Fitting an antibody Fv to the RNA-binding protein KhpA

The site on KhpA from Liquorilactobacillus posed a mixed chemical problem. It spread across helices, strands and loops, with small hydrophobic patches set among basic side chains, a glutamate and exposed backbone. An antibody had to cover the greasy parts while finding partners for the polar groups beside them.

The target sequence was: MTEADVRQLIIAIIKPLVAKPQMISLEVSQGSHFLIFNLSVAPQDLGRVIGRNGRIANALRTLIHNTRLNGKQRVRLIIKNT

The starting Fv was: VH: EVQLLESGPELVRLGASVKVSCKASGYTFTSYNMYWVKQSHGKSLEWIGYIFPLDGDTSYNQKFKGKATLTVDKSSSTAFMHLNSLTSEDSAVYYCARESLLLPNGKVRFYWGQGTSVTVSS VL: DIVMTQAAPSVPVTPGESVSISCRSSKSLVDSDGVIYLYWFLQRPGQSPQLLIYRASNRASGVPDRFSGSGSGTAFTLRISKVEAEDVGVYYCMQSNQLPLTFGGGTKLDVK

This is the structural model for those sequences.
């Protein structure tokens, strides 16, 4: 998968869950060991994205974290708390 | 530094169309929604809609459905607003704008283009 | 649509005095998480708007301490202490609680 593919996957999953789609953003930053996908949503929507007992966030992280960009680069999803 | 550079002033005829551009720089264009805002002379600001450049998804204020069409060109990091069937009530300054929810210092910023003046003449 | 109302179209002020600008919403802007989706912008003559306050009471980066926001529910206030000549312009409130985003009609600060 490419970085663009991962961006589109995250947004496709998140967008139906949020009440304030105007406040979605997704920045990518380079960490020491990971390319980091930083998802921001409205404060109201944080619980919707995390889900009951963290189920939605954990499922999304499992899907994303098992991906290798161009077969090699590891990735991580951070859901920003603000 | 984040910069939104809009196209220059437009003088257009009644019933014609116009396309305003907003070139983004200093950030990842596909990471944030782009808002469009109308300001008629002597009047308040009106939100037109947003477009999310990654997937082209849009949401419009009902007042502007059928009037405004928002598009992007990802390769040039440019957002566009198309206005059709122009009337004198479409004469205004049009802004593109972007909200940032998470800066390194935890604060919020709102970035605005310089505005594009559209004047509809008969 | 949430209607945002700024009842005063202008407010006269003398430099060094304090002023308050009011904004009301037709619906509560306090969401289920207690967050208030209200913004204040200043538009100086000939310029684009600039953000002053977000989430009703938080100053944006670079905004002087003399600007403060308060309020909850449907009634909000922007206070400017020790007004300076550079504070001249039109002040707008905006809500982002629901789409469409809506602005107040603006309040011109008339600095004498």
């Amino acid at each position: 998968m490419t970085e663009a593919d991962v961006r589109q996957l995250i947004i496709a999953i998140i967008k139906p869950l949020v009440a304030k789609p105007q406040m979605i953003s997704l920045e990518v930053s380079q960490g020491s060991h990971f390319l980091i996908f930083n998802l921001s949503v409205a404060p109201q929507d944080l619980g919707r994205v995390i889900g009951r007992n963290g189920r939605i966030a954990n499922a999304l992280r499992t899907l994303i974290h098992n991906t290798r960009l161009n077969g090699k680069q590891r990735v991580r999803l951070i859901i920003k708390n603000t | 530094e984040v910069q939104l550079l809009e196209s220059g002033p437009e003088l257009v005829r009644l019933g014609a169309s116009v396309k305003v551009s907003c070139k983004a720089s200093g950030y990842t264009f596909t990471s944030y929604n782009m808002y469009w805002v109308k300001q008629s002379h002597g009047k308040s600001l009106e939100w037109i809609g947003y477009i999310f450049p990654l997937d082209g998804d849009t949401s419009y204020n009902q007042k502007f459905k059928g009037k405004a069409t928002l598009t992007v060109d990802k390769s040039s990091s440019t957002a566009f607003m198309h206005l059709n069937s122009l009337t004198s009530e479409d004469s205004a300054v049009y802004y593109c704008a972007r909200e940032s929810l998470l800066l390194p210092n935890g604060k919020v910023r709102f970035y605005w283009g310089q505005g594009t003046s559209v004047t509809v003449s008969s | 649509d949430i209607v945002m109302t700024q009842a005063a179209p202008s407010v006269p002020v003398t430099p060094g005095e304090s002023v308050s600008i009011s904004c009301r919403s037709s619906k509560s802007l306090v969401d289920s998480d207690g967050v208030i989706y209200l913004y204040w912008f200043l538009q100086r003559p000939g310029q684009s708007p600039q953000l002053l306050i977000y989430r009703a009471s938080n100053r944006a980066s670079g905004v002087p301490d003399r600007f403060s926001g308060s309020g909850s529910g449907t009634a909000f206030t922007l206070r400017i202490s020790k007004v300076e000549a550079e504070d001249v312009g039109v002040y707008y409130c905006m809500q982002s609680n629901q789409l469409p985003l809506t602005f107040g009609g603006g309040t011109k600060l008339d600095v004498k």

Numbering ran sequentially along each chain, with no antibody numbering scheme. Binder residues are marked VH or VL, and unmarked residues belong to KhpA. All structures and outcomes came from computational prediction, and none from an assay. Each candidate was built on the reference, meaning the best design so far, and compared with it.

At the outset, VH CDR-H1 lay along the target strand around Leu26, CDR-H2 met the helix bearing Arg7, Ile11 and Lys15, and CDR-H3 reached toward the C-terminus. VL CDR-L1 covered Lys20, Pro43 and Gln44, and both chains converged on Gln22.

1. The first candidate, VH L102F, was predicted to leave binding about unchanged. VH Leu102, in CDR-H3, had packed against Ser40, Lys80 and Thr82, and the phenylalanine kept these neighbors and added Asn81. This polar edge of the site apparently had room for a ring but offered little reward for one. The starting design remained the reference.

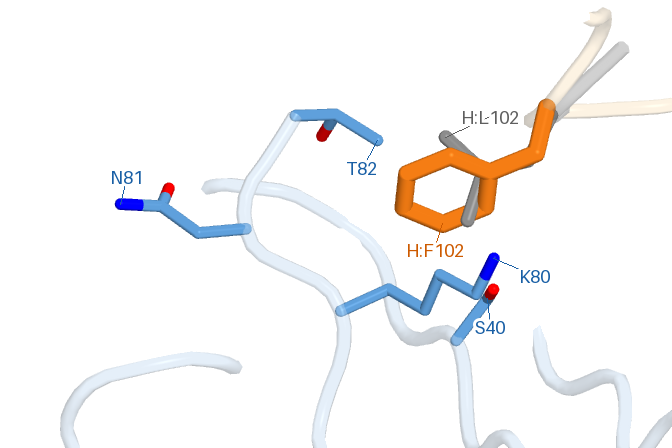
VH L102F beside Ser40, Lys80, Asn81 and Thr82, with the old side chain gray, the new one orange and target residues blue, as in all close-ups. Throughout, dashed lines are the polar contacts of just the one model drawn; the description keeps to bonds found in a majority of the models.

2. As for VH N33Y, it was predicted to bind far worse. VH Asn33, in CDR-H1, had rested against Gln22 and hydrogen-bonded to the backbone of Pro21, Gln22 and Ile24. With tyrosine there, no reliable pose emerged. A compact amide suits a turn of exposed backbone, and the long ring probably could neither fit nor reproduce those bonds. The mutation was dropped.

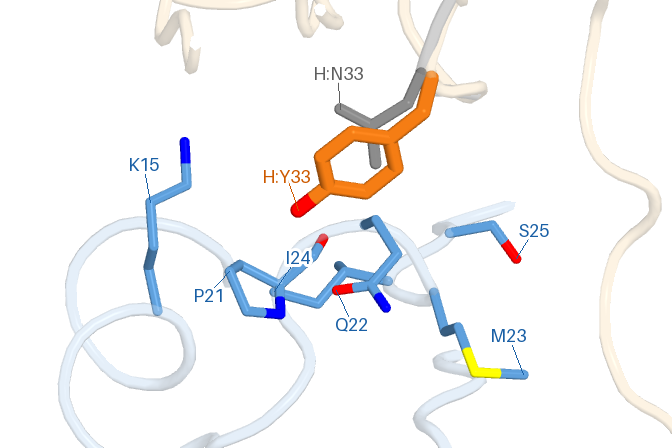
VH N33Y overlaid on the reference pose, near Pro21, Gln22 and Ile24.

3. With VH L101I, the modelled grip on the target weakened. VH Leu101 had packed on Met23, whereas the isoleucine lay against Thr82. Next door, VH Leu102 lost Lys80 and Thr82, and VH Leu103 picked up Lys80. Branching closer to the backbone seemed to rearrange CDR-H3 unfavorably, and the reference stood.

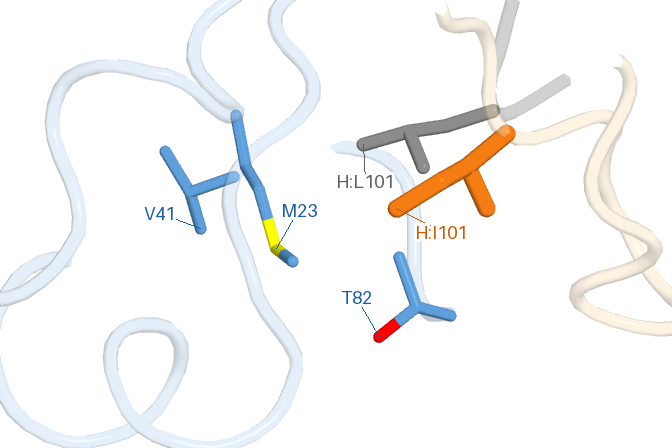
VH L101I with Met23, Val41 and Thr82.

4. In the models, the combination of VH Y32F, D55V and L102P bound far less favorably than the reference. No dependable complex formed, so only the old contacts offered clues. VH Tyr32 had hydrogen-bonded to Glu27, VH Asp55 had paired with Lys15, and VH Leu102 had packed near the C-terminus. The mutations removed a hydroxyl and a charge and constrained CDR-H3, any of which could have mattered. None was kept.

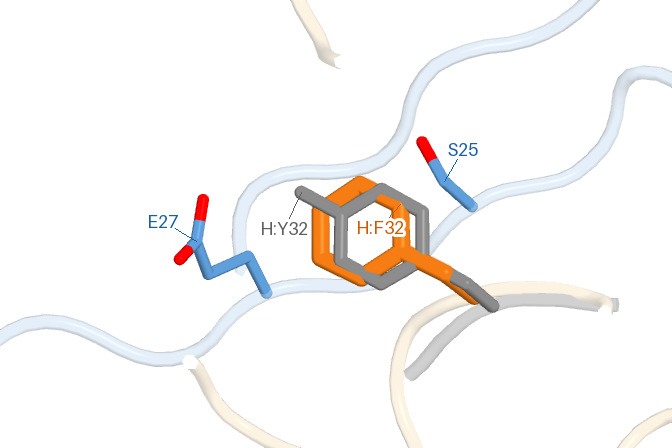
VH Y32F with Ser25 and Glu27.

5. Next came VH S31N and L102Y with VL S96T, and the prediction was a large loss of binding. VH Ser31 had hydrogen-bonded to Arg7 and the Leu26 backbone, and VL Ser96 to Gln22. Larger residues may have crowded these close polar contacts, while VH position 102 had already tolerated a ring. Without a trustworthy pose the cause stayed open, and the set was discarded.

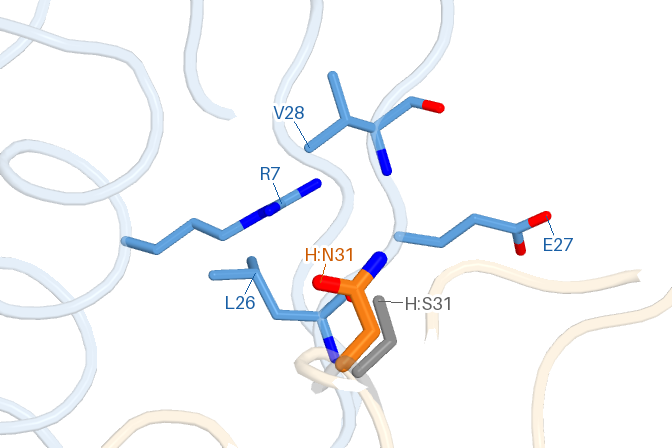
VH S31N with Arg7, Leu26, Glu27 and Val28.

6. The VL R55Y candidate was predicted to bind better. VL Arg55, in CDR-L2, had only grazed Pro43 and Thr82, but the tyrosine packed against Met23 and Pro43. An aromatic face plausibly suited these nonpolar side chains better than a flexible cation did. The gain came even though VL Ser96 lost its hydrogen bonds to Gln22 and VH Leu102 left Thr82. This became the reference.

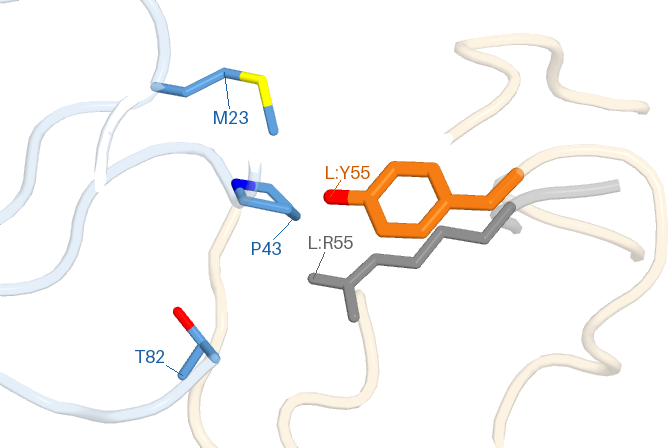
VL R55Y with Met23, Pro43 and Thr82.

7. With VH F52R, VL S32T and VL Y37F, the predicted hold on KhpA was much weaker. VH Phe52 had covered Ile11, a poor partner for arginine, especially on a basic helix. VL Tyr37 had packed among Lys20, Met23, Pro43 and Gln44 and hydrogen-bonded to the Gln44 backbone, which a phenylalanine side chain cannot do. VL Ser32 had merely brushed Gln44. The candidate yielded no convincing pose to separate these effects and was set aside.

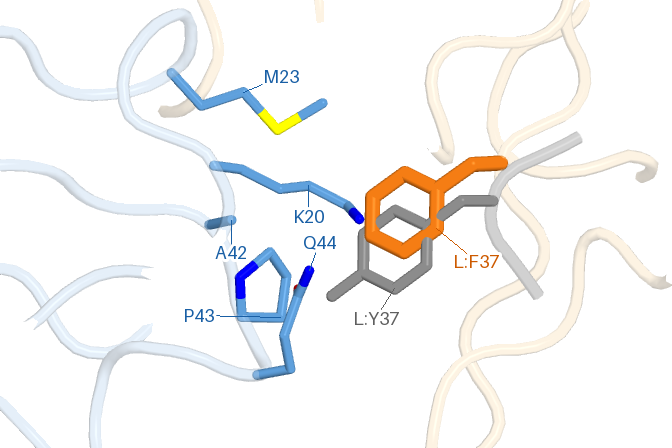
VL Y37F with Lys20, Met23, Pro43 and Gln44.

8. In the computed complex, VH S31D, Y32H and L101G together bound more favorably than the reference. VH Asp31 turned the serine's hydrogen bond with Arg7 into a salt bridge and preserved the backbone-to-backbone bond with Leu26. VH His32 stayed on Ser25 but traded the tyrosine's bond to Glu27 for one to the Leu26 backbone. VH Leu101 had by then been only skimming the target, and the glycine made no stable contact, while VH Leu102 gained a backbone hydrogen bond to Lys80. The charge pairing was an attractive explanation, though no mutation was tested alone. All three entered the reference.

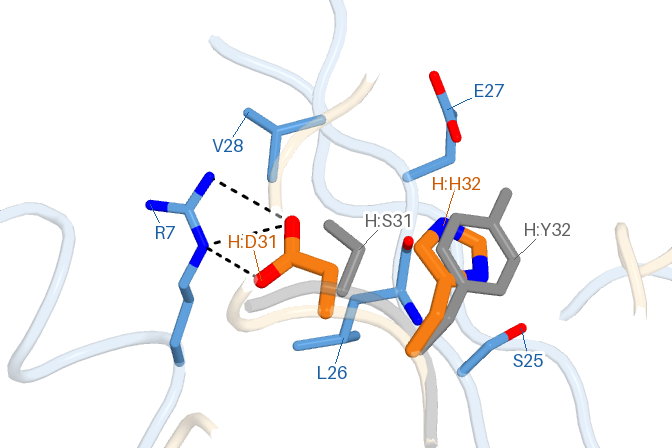
VH S31D and Y32H with Arg7, Ser25, Leu26 and Glu27.

9. For VL Y37W, the prediction was sharply reduced binding. The tryptophan still packed on Lys20, Met23 and Pro43 and added Ala42, but the tyrosine's hydrogen bond to the Gln44 backbone disappeared. VL Asp31 also lost its salt bridge to Lys20 and its bond to Gln44, and VH Leu102 its bond to Lys80. New contacts from VH Glu99 to Met23 and VL Asn97 to Lys20 did not compensate. The larger ring probably disturbed the polar network around CDR-L1, so tyrosine stayed.

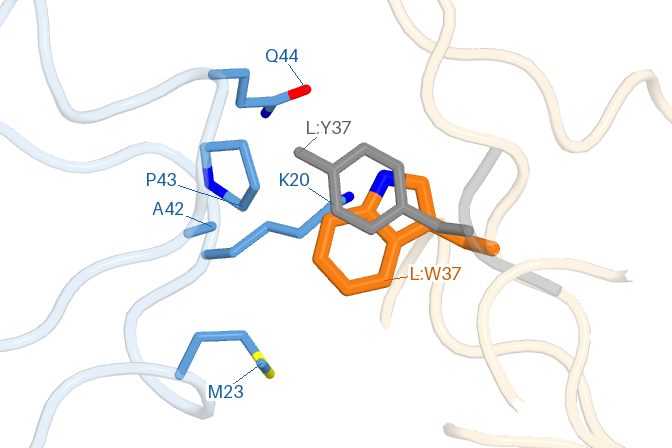
VL Y37W with Lys20, Met23, Ala42, Pro43 and Gln44.

10. The candidate carrying VL D31Q, D33Y and Y55W was expected to bind far worse. VL Gln31 kept a hydrogen bond to Gln44 but could not replace the aspartate's salt bridge with Lys20. VL Tyr33 packed on Gln44 without the former bond to its backbone, and VL Trp55 held Pro43 but lost Met23. Each position gave something up, and a new backbone bond from VL Ser96 to Lys20 was apparently too little in return. The reference was unchanged.

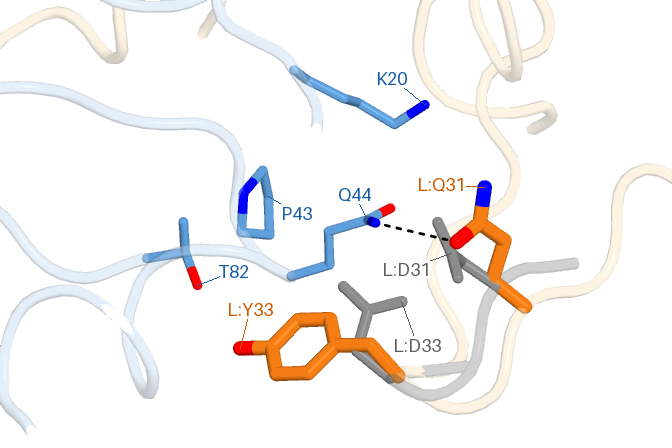
VL D31Q and D33Y with Lys20, Pro43 and Gln44.

11. With VH T30L, VH F52L and VL Y37H, the computed grip was much poorer. VH Thr30 had hardly touched Arg7. VH Leu52 offered less surface than phenylalanine for covering Ile11, and VL His37 was probably too short to reach the Gln44 backbone as tyrosine had. These remained inferences, since no pose was well supported, and the mutations were not retained.

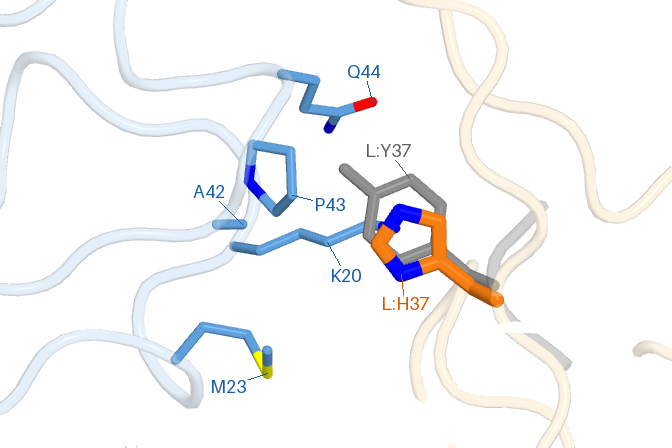
VL Y37H with Lys20, Met23, Pro43 and Gln44.

12. When modelled with the target, VH E99Y plus VL V35T and Y39N bound more favorably than the reference. VH Glu99 had scarcely reached Met23, whereas the tyrosine packed on it. VL Thr35 sat on Pro43 as the valine had, and VL Asn39 gave up the tyrosine's marginal touch on Met23. Elsewhere, VL Asp33 gained packing on Pro43, VL Tyr55 on Thr82, and VH Leu102 on Asn81, though the last lost its bond to Lys80. Replacing a carboxylate with a ring beside methionine made chemical sense, but the credit belonged to the set, which became the reference.

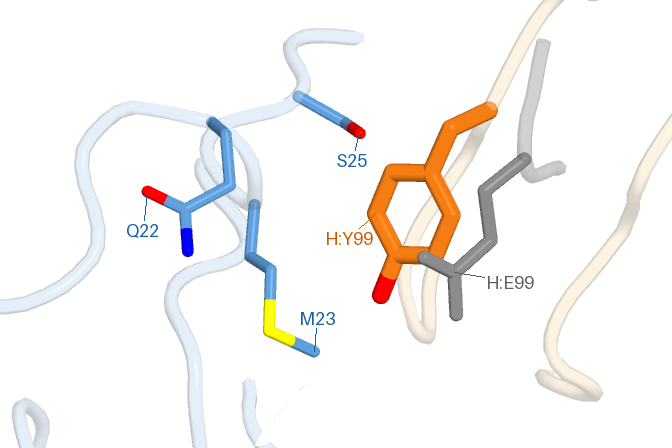
VH E99Y with Gln22, Met23 and Ser25.

13. The single mutation VH D31E brought a large predicted drop in binding. The glutamate kept the backbone bond with Leu26 and added one to the Val28 backbone, but it lost the Arg7 salt bridge and lay close to the like charge of Glu27. VH His32 shifted its hydrogen bonding from Leu26 to Ser25 and Glu27, and VH Leu102 left Asn81 and Thr82. An extra methylene seemed enough to carry the charge from attraction into repulsion. Aspartate was retained.

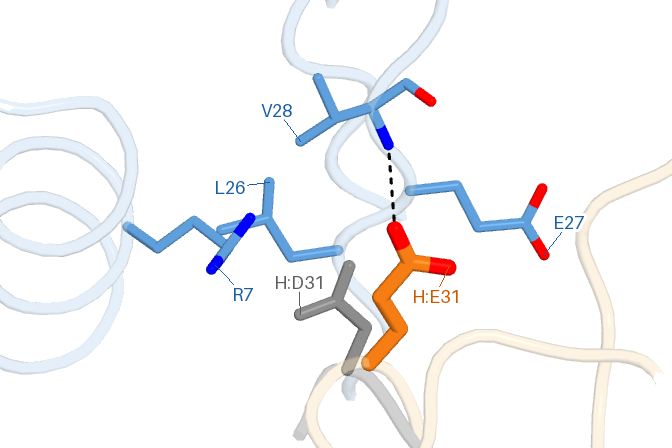
VH D31E with Arg7, Leu26, Glu27 and Val28.

14. As for VH F52E, L54F and L103R, together they were predicted to bind far worse. VH Phe52 and Leu54 had shared Ile11, with the leucine also against Arg7 and Gln8, and VH Leu103 had rested on Glu27. Arginine might have paired with that glutamate, but the other mutations put charge and bulk on the helix's nonpolar patch. No credible pose was found, and the set was dropped.

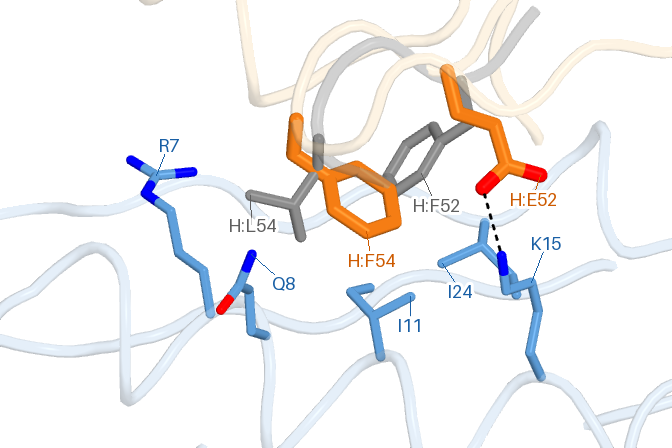
VH L54F and F52E with Arg7, Gln8, Ile11 and Lys15.

15. With VH N33G, L54P and Y99G, the predicted hold weakened greatly. The glycines removed the amide that had bonded to the backbone around Gln22 and the ring that had covered Met23, while proline replaced the leucine on Ile11. Lost contacts and altered loop shapes could both have contributed, but the pose was too uncertain to tell. The reference stood.

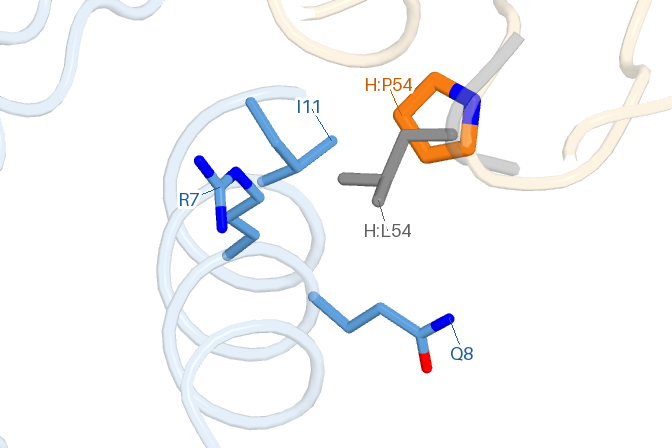
VH L54P overlaid on the reference pose, near Arg7, Gln8 and Ile11.

16. In the calculations, VH N33F with VL N97T and L99Y bound far less favorably than the reference, and no reliable pose resulted. VL Asn97 had made a backbone hydrogen bond to Lys20, and VL Leu99 had packed on Gln22. Phenylalanine at VH position 33 echoed the earlier tyrosine and may have sufficed to explain the loss, although the CDR-L3 mutations could not be cleared. None was carried forward.

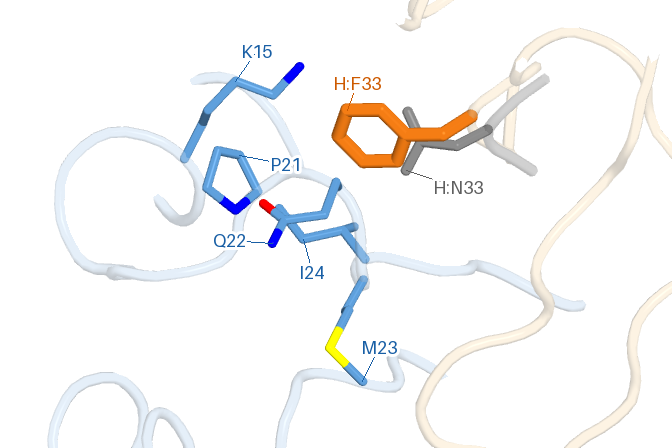
VH N33F overlaid on the reference pose, near Pro21, Gln22 and Ile24.

17. For VH D55S and G101Q with VL Y37T, the prediction was greatly reduced binding. VH Ser55 could not form the aspartate's salt bridge to Lys15, and VL Thr37 lacked the tyrosine's ring and reach. VH Gly101 had made a backbone hydrogen bond to Ser25 in this reference, an approach that a side chain might have obstructed. With no dependable pose, the blame could not be apportioned, and the mutations were discarded.

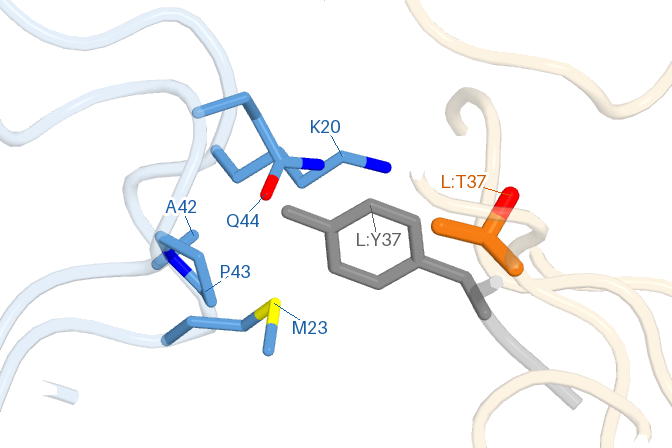
VL Y37T with Lys20, Met23, Pro43 and Gln44.

The best design overall was candidate 12, carrying VH S31D, Y32H, E99Y and L101G and VL V35T, Y39N and R55Y. It was predicted to bind far better than the starting Fv, and its modelled interface was well defined.

Its sequence was: VH: EVQLLESGPELVRLGASVKVSCKASGYTFTDHNMYWVKQSHGKSLEWIGYIFPLDGDTSYNQKFKGKATLTVDKSSSTAFMHLNSLTSEDSAVYYCARYSGLLPNGKVRFYWGQGTSVTVSS VL: DIVMTQAAPSVPVTPGESVSISCRSSKSLVDSDGTIYLNWFLQRPGQSPQLLIYYASNRASGVPDRFSGSGSGTAFTLRISKVEAEDVGVYYCMQSNQLPLTFGGGTKLDVK

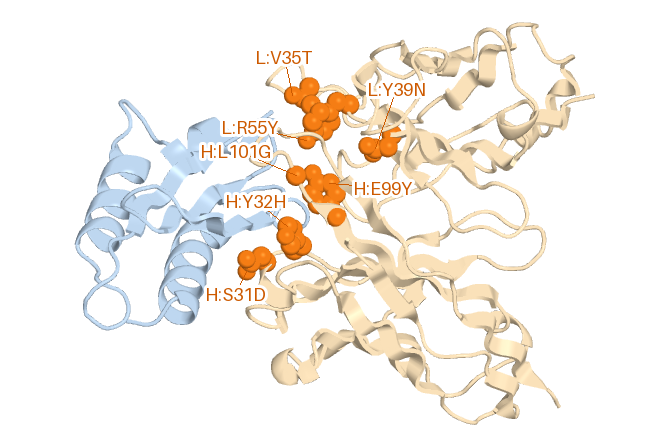
The final complex, with KhpA pale blue, the Fv pale orange and side chains that differ from the start as orange spheres.

Taken together, the predictions favored aromatic cover for the Met23 and Pro43 patch, supplied by VL Tyr55, VL Tyr37 and VH Tyr99, though the last was only introduced in company. They also favored precisely sized polar residues: VH Asn33 against the backbone from Pro21 to Ile24, VL Tyr37 reaching the Gln44 backbone, and VH Asp31 pairing with Arg7 while staying clear of Glu27. The preferred design also kept aspartates at VH 55 and 57 for Lys15 and at VL 31 for Lys20, with hydrophobic VH Phe52 and Leu54 over Ile11, but none of these was varied alone.

VH position 102 accepted either leucine or phenylalanine in the starting design. Elsewhere, the models argued against a ring at VH 33, tryptophan at VL 37, glutamate at VH 31 and isoleucine at VH 101. Overall they favored adding packing where a side chain barely reached a nonpolar surface, and avoiding extra bulk where a polar group already met its partner.